Researcher: The target is a DUF1214 domain-containing protein from Rhodococcus, possibly just one domain of it. Its sequence: MKSTMSGLGQAYLGAYLDADGNWLDGGRAYTLHVPAGVPAKLFWSATVYDVDTRCLVDNEQGRGDRGSRDTDLVVGDDGSVDLYFGPTAPPSRESNWVQTIPDRHWFCYFRLYGPLEPYFDRSWKLGDITGL

The starting minibinder: QDYYLNSDQFLGFLIMLVKKKAEEMSREELRQYLRDVLQDPYDMHSDFISEEDEEKYDKLAEEIVDVLVDGAGKSKKELMKALRKLVRKYFPQ

Predicted structure:
Amino acid sequence: MKSTMSGLGQAYLGAYLDADGNWLDGGRAYTLHVPAGVPAKLFWSATVYDVDTRCLVDNEQGRGDRGSRDTDLVVGDDGSVDLYFGPTAPPSRESNWVQTIPDRHWFCYFRLYGPLEPYFDRSWKLGDITGL
Amino acid sequence: QDYYLNSDQFLGFLIMLVKKKAEEMSREELRQYLRDVLQDPYDMHSDFISEEDEEKYDKLAEEIVDVLVDGAGKSKKELMKALRKLVRKYFPQ
């Protein structure tokens, strides 16, 4: 037995719809607030997939993810991170942005590598992706 | 309790996904597609699905397709209620 024990394997949180229950539209801008203290022993990432293909988003950036291992990630004063999704780079936050594709729907998995107790007992929570 | 299948996020997604894919697939193809979605390896349950749970997911996928295809004229609220009931049938809280 592996992946769901504290500090072992990985855990996923899925974000399929926006806060209003609509498709995540690749042609619009969104944000995800990642609260400080993500309970991941190793690291965390947010990865964007295309709904129709269920494969990584095929964008001009050539990457589908942003995460705690990105050395250029902008971190808030309280240790939180705001991630951005949309067809164009947000001003001064390109490092926190995953490019999405107009006329495509997407979803996001937020992964915790080595998930810790606050994940399992829900004392740490990830909110919804919200439109900008 | 740890079953994402009961979340409004995921159930709403399934309603919208099945409506979209039903235009492209036969009913049998849709059943197989949804079975794969429910057991998707990117889902938090994929690494821990027992043979018993696999059977439950297969049956759940079949019933979800039937409810959504047969109920295509129903409101999203009515479909959400029906889906929550189906999930609780196979994964009681």

How does it sit?

Modeller: Every structure and binding effect here is a computed prediction, not a measurement. On the binder's first helix, Gln9 hydrogen-bonds to the backbone of target Tyr16 and Leu17, Phe13 rests against target Tyr16, Trp23 and Val51, and Lys20 and Lys21 form salt bridges with target Asp52. The second helix meets target Tyr12, Tyr49, Arg54 and Tyr109.

Researcher: Take the best design so far as the parent each time. What about arginine in place of binder Phe13 and leucine in place of Phe48?

Modeller: That is expected to reduce affinity sharply, and no reliable pose emerges. Phe48, in a loop, had no stable target contact, so the likelier cause is putting a charge into Phe13's hydrophobic site.

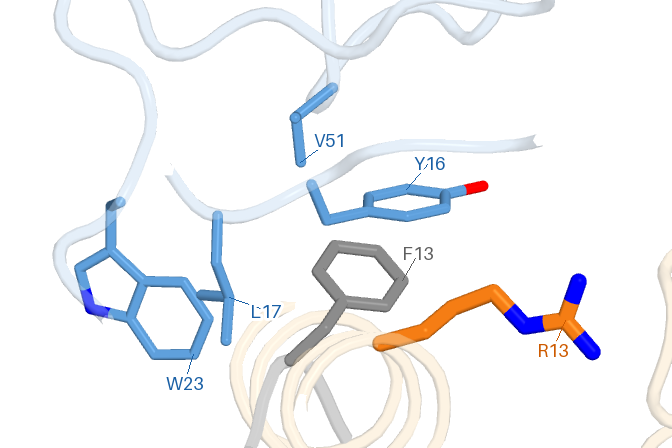
Arginine in place of binder Phe13 near target Tyr16, Trp23 and Val51, with the old side chain gray, the new orange and target residues blue. Throughout, dashed lines are the polar contacts of just the one model drawn; the text counts only contacts that most of the models share.

Researcher: Serine in place of Asp36 and glutamate in place of Asp43, both in the second helix?

Modeller: Predicted affinity is essentially unchanged, so the parent stays. Ser36 hydrogen-bonds to target Arg54, which aspartate only grazed, and Glu43 reaches target Tyr49, without evident benefit.

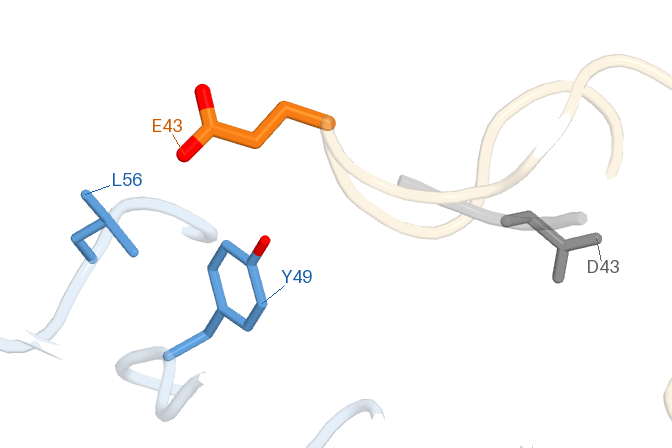
Glutamate in place of binder Asp43, with target Tyr49 and Leu56.

Researcher: Histidine in place of binder Leu17, glutamine in place of Tyr42 and leucine in place of Phe48?

Modeller: Expect much lower affinity, with no dependable pose. Tyr42's ring lay against target Tyr49 and Tyr109, and Leu17 bordered target Trp23 and Val51. Either polar replacement could disrupt that packing.

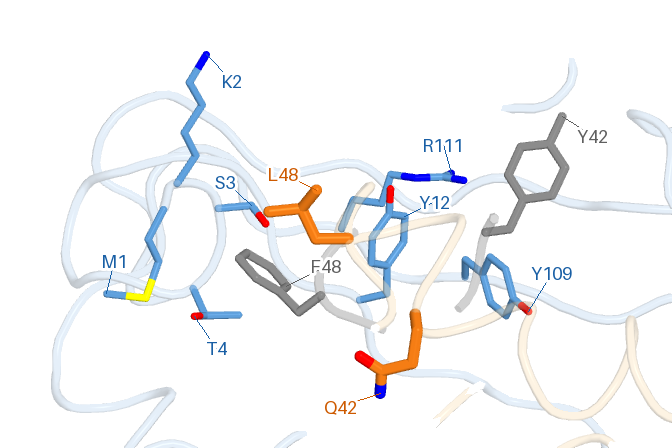
Glutamine and leucine in place of binder Tyr42 and Phe48, with target Lys2, Tyr12 and Tyr109.

Researcher: Valine in place of Gln1, at the binder's tip, and leucine in place of Met16, in the first helix?

Modeller: The pair is expected to enhance affinity and becomes the parent. Position 1 only skims the target either way. Leu16 keeps methionine's contact with target Trp23 and adds target Leu17, so its branched shape may fit this nonpolar patch better.

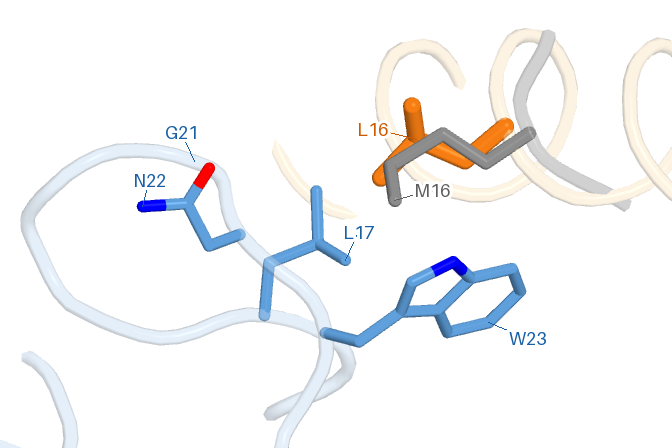
Leucine in place of binder Met16, with target Leu17 and Trp23.

Researcher: Glycine in place of Asp36 and lysine in place of Met44, along the second helix?

Modeller: These are expected to enhance affinity, and both carry forward. The pose shifts, and Gly36's backbone hydrogen-bonds to target Arg54. Lys44 gives up methionine's contacts with target Lys2 and Tyr12, lies against Tyr49 and Tyr109, and hydrogen-bonds to Arg54's backbone. Its long stem and polar tip may suit that site despite the nearby positive charge.

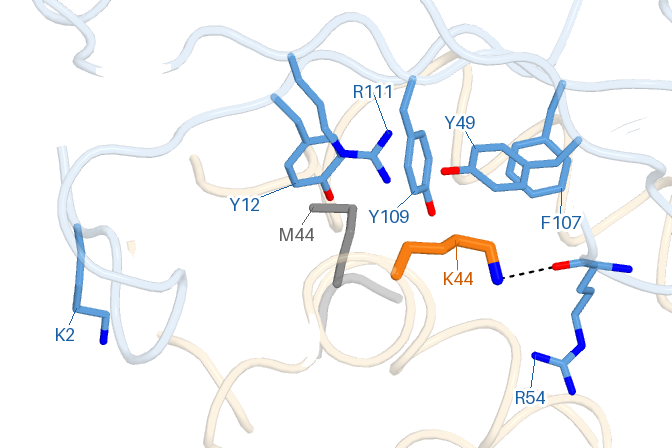
Lysine in place of binder Met44, with target Tyr49, Arg54 and Tyr109.

Researcher: Asparagine in place of Asp2, glutamate in place of Tyr3 and proline in place of Lys21?

Modeller: A steep loss of affinity is predicted, and the pose becomes uncertain. Tyr3, in the binder's opening loop, lay on target Tyr12. Proline removes Lys21's salt bridge to target Asp52 and could distort the first helix.

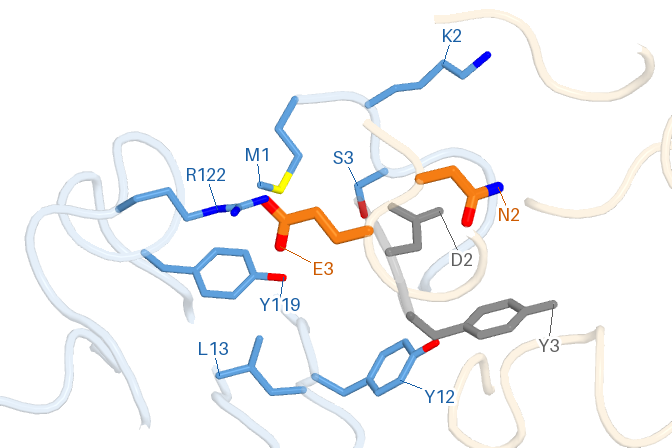
Asparagine and glutamate in place of binder Asp2 and Tyr3, with target Tyr12, Tyr119 and Arg122.

Researcher: Phenylalanine in place of Val1 and glutamate in place of Lys21?

Modeller: This design is expected to reduce affinity greatly and yields no trustworthy pose. Val1 had no consistent contact. Glu21 would face target Asp52 with a like charge, making repulsion a plausible explanation.

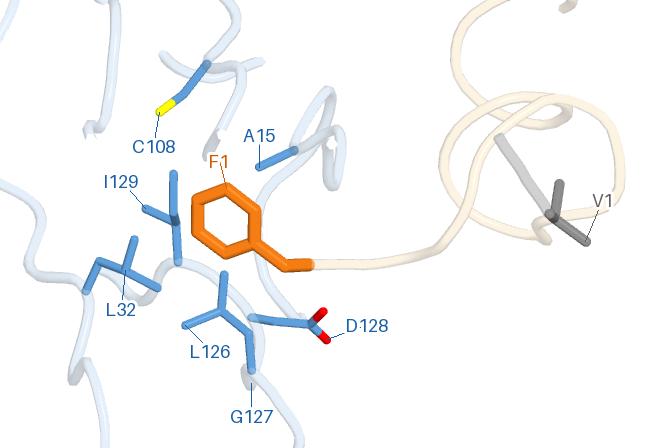
Phenylalanine in place of binder Val1, with target Leu32, Cys108 and Ile129.

Researcher: Tryptophan in place of Val1 and arginine in place of Tyr33, in the second helix?

Modeller: Affinity is expected to hold about level, so neither is kept. In a shifted pose, Trp1 settles among hydrophobic target residues including Leu13, Leu32 and Phe110. Arg33 retains tyrosine's hydrogen bond to the target Val51 backbone and pairs with Asp52, but sits near positive Arg54. Gains and costs may cancel.

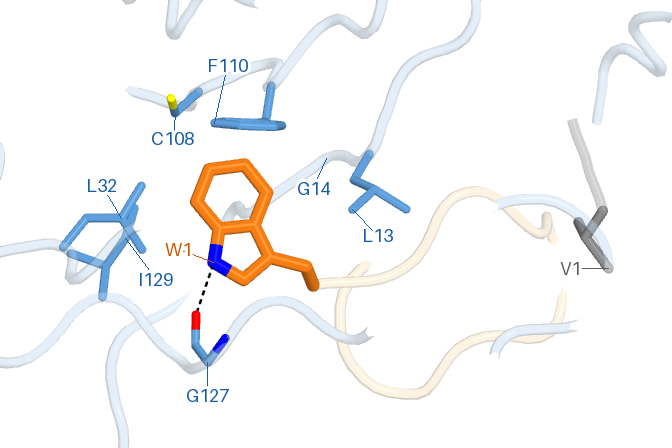
Tryptophan in place of binder Val1, with target Leu13, Leu32 and Phe110.

Researcher: Tryptophan in place of Phe13 and phenylalanine in place of Ile49, in a loop?

Modeller: They are expected to reduce affinity and are dropped. Position 49 stays clear of the target. Trp13 keeps phenylalanine's contacts and adds target Phe107, but binder Leu16 loses target Leu17 and binder Lys44 loses target Tyr109. The larger ring may disturb the fit.

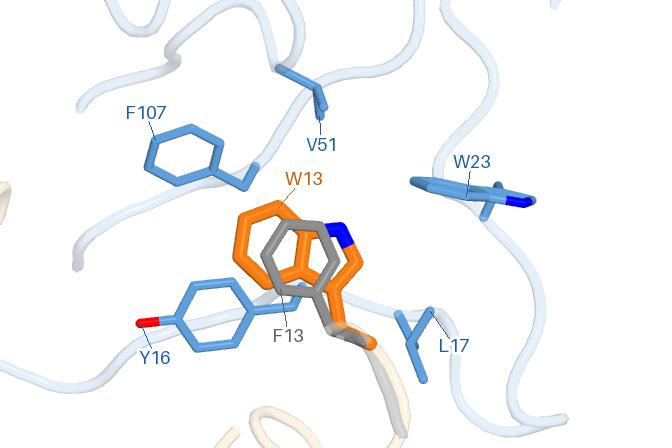
Tryptophan in place of binder Phe13, with target Tyr16, Trp23 and Phe107.

Researcher: Tryptophan in place of Tyr33 and glutamine in place of His45, in the second helix?

Modeller: Predicted affinity falls, leaving the parent in place. Trp33 leans on target Asp52 but gives up the Val51 hydrogen bond and Arg54 packing. Gln45 hydrogen-bonds to target Gln10, which histidine only brushed, apparently without making up the difference.

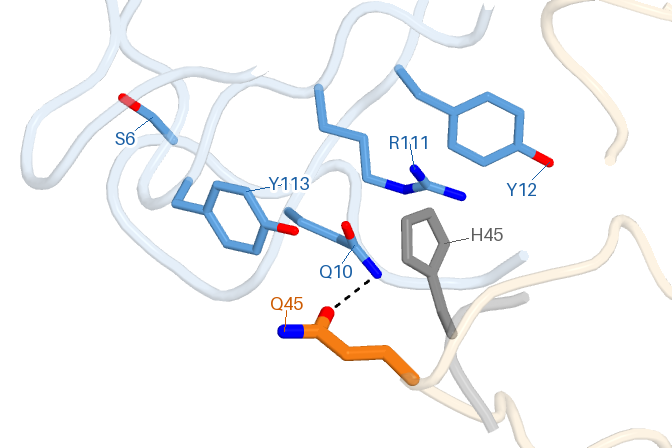
Glutamine in place of binder His45, with target Gln10, Tyr12 and Arg111.

Researcher: Histidine in place of Asp2 and isoleucine in place of binder Leu17?

Modeller: The expected effect is to enhance affinity, making this the parent. His2 stays peripheral, and Ile17 meets target Trp23 as leucine did. The gains appear elsewhere: binder Lys20 hydrogen-bonds to target His105, while binder Lys44 and His45 reach target Phe107 and Tyr109, respectively. That suggests subtly better seating.

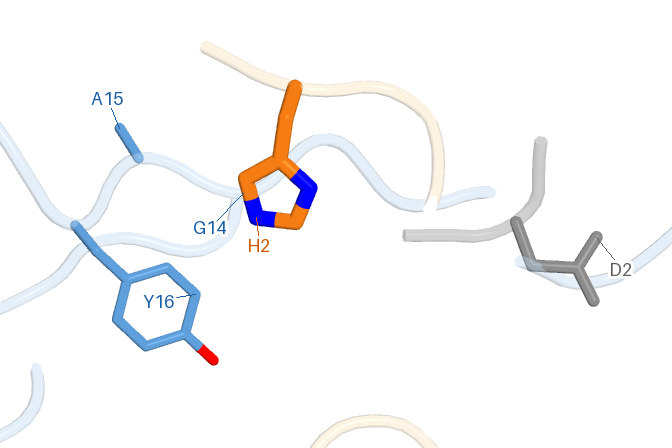
Histidine in place of binder Asp2, with target Gly14, Ala15 and Tyr16.

Researcher: Asparagine in place of His2, tyrosine in place of Phe13 and phenylalanine in place of Tyr33?

Modeller: Together they are expected to reduce affinity and are discarded. Asn2 gains a backbone hydrogen bond with target Gly14, and Tyr13 keeps phenylalanine's contacts, though its hydroxyl may suit that nonpolar site poorly. Phe33 loses the hydrogen bond to target Val51, and the recent contacts with target Phe107 and Tyr109 disappear.

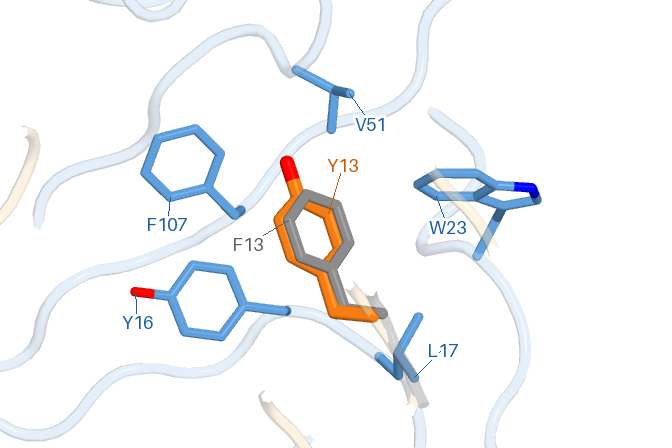
Tyrosine in place of binder Phe13, with target Tyr16, Trp23 and Val51.

Researcher: Methionine in place of Phe13, tyrosine in place of Leu16 and methionine in place of Lys44?

Modeller: Much weaker binding is predicted, without a credible pose. Both helices change at once: the first loses a ring and gains bulk beside target Trp23, while the second loses lysine's hydrogen-bonding tip. Any of these could be responsible.

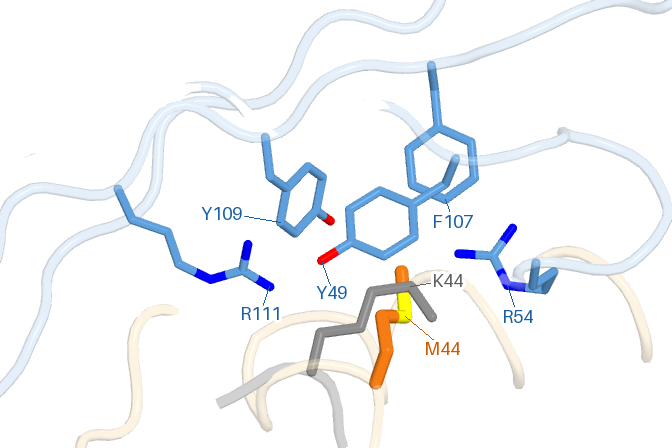
Methionine in place of binder Lys44, with target Tyr49, Arg54 and Tyr109.

Researcher: Arginine in place of Tyr4, in the opening loop, and phenylalanine in place of Tyr33?

Modeller: Those are expected to reduce affinity substantially. Position 4 moves from target Arg122 to Tyr12 and Tyr16, and Phe33 makes only glancing contact. As the pose shifts, binder Asp40 loses its salt bridge to target Arg54 and binder Lys44 leaves target Tyr49, suggesting a loosened second helix.

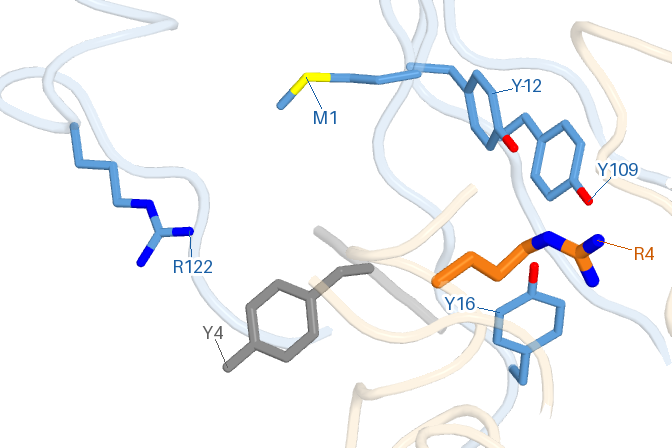
Arginine in place of binder Tyr4, with target Tyr12, Tyr16 and Arg122.

Researcher: Glutamate in place of Tyr3, tyrosine in place of Phe10 and leucine in place of His45?

Modeller: Predicted affinity drops heavily. The pose moves, and Glu3 largely loses tyrosine's packing against target Tyr119 and Arg122. Tyr10, in the first helix, still meets target Tyr16. His45 had nestled among target Gln10, Tyr12, Tyr109 and Arg111, hydrogen-bonding to the last. Leucine keeps none of this, probably a costly loss.

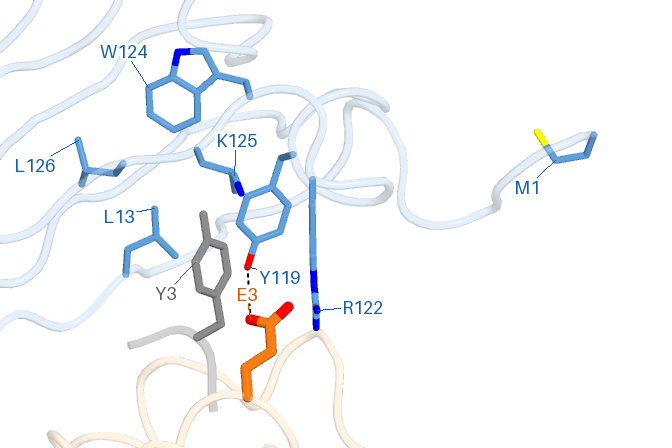
Glutamate in place of binder Tyr3, with target Tyr119 and Arg122.

Researcher: Glutamate in place of Leu5, alanine in place of Gly12 and phenylalanine in place of Tyr33?

Modeller: This combination is expected to enhance affinity and is kept. Loop residue Glu5 hydrogen-bonds to target Tyr12 and rests on Tyr16, where leucine had no lasting contact. Ala12 still only grazes target Leu17 but may steady the first helix. Phe33 loses the Val51 hydrogen bond and lies against target Asp52 and Arg54. It also appeared in designs predicted to be weaker, so its own contribution is unclear.

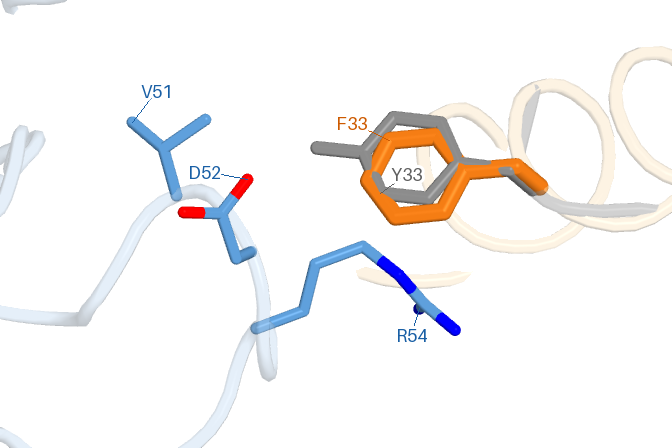
Phenylalanine in place of binder Tyr33, with target Val51, Asp52 and Arg54.

Researcher: Which design is best overall?

Modeller: That one, with a confidently modelled interface and far higher predicted affinity than the start. Its sequence: VHYYENSDQFLAFLILIVKKKAEEMSREELRQFLRGVLQDPYDKHSDFISEEDEEKYDKLAEEIVDVLVDGAGKSKKELMKALRKLVRKYFPQ

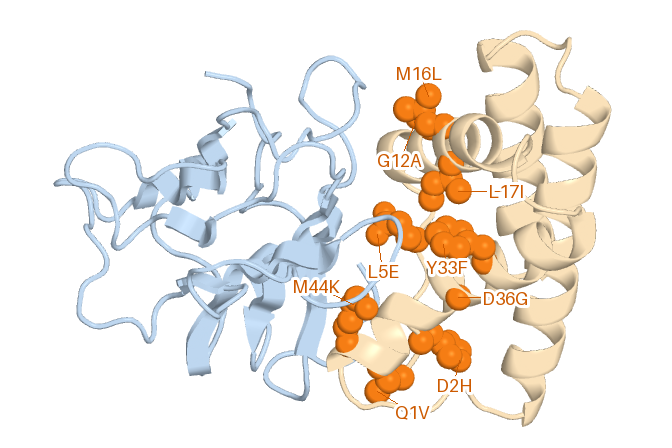
The final complex, with the target pale blue, the binder pale orange and side chains differing from the start as orange spheres.

Researcher: What does this target want from a binder?

Modeller: Replacements always came in groups, so individual preferences are inferences. On the first helix, the predictions favor Phe13 and branched hydrophobics at 16 and 17 against the target's Tyr16, Leu17, Trp23 and Val51 patch. Gln9 hydrogen-bonds to the target backbone there, and lysines at 20 and 21 complement target Asp52.

On the second helix, they favor Gly36 and acidic Asp40 beside target Arg54, with Lys44 and His45 combining hydrogen bonds with packing around target Tyr109. In the opening loop, they favor tyrosines at 3 and 4 and glutamate at 5.

They argue against replacing Phe13 or His45, glutamate at 3, and proline or negative charge at 21. Extra contacts alone do not reliably raise predicted affinity, so favor those that leave both helices seated.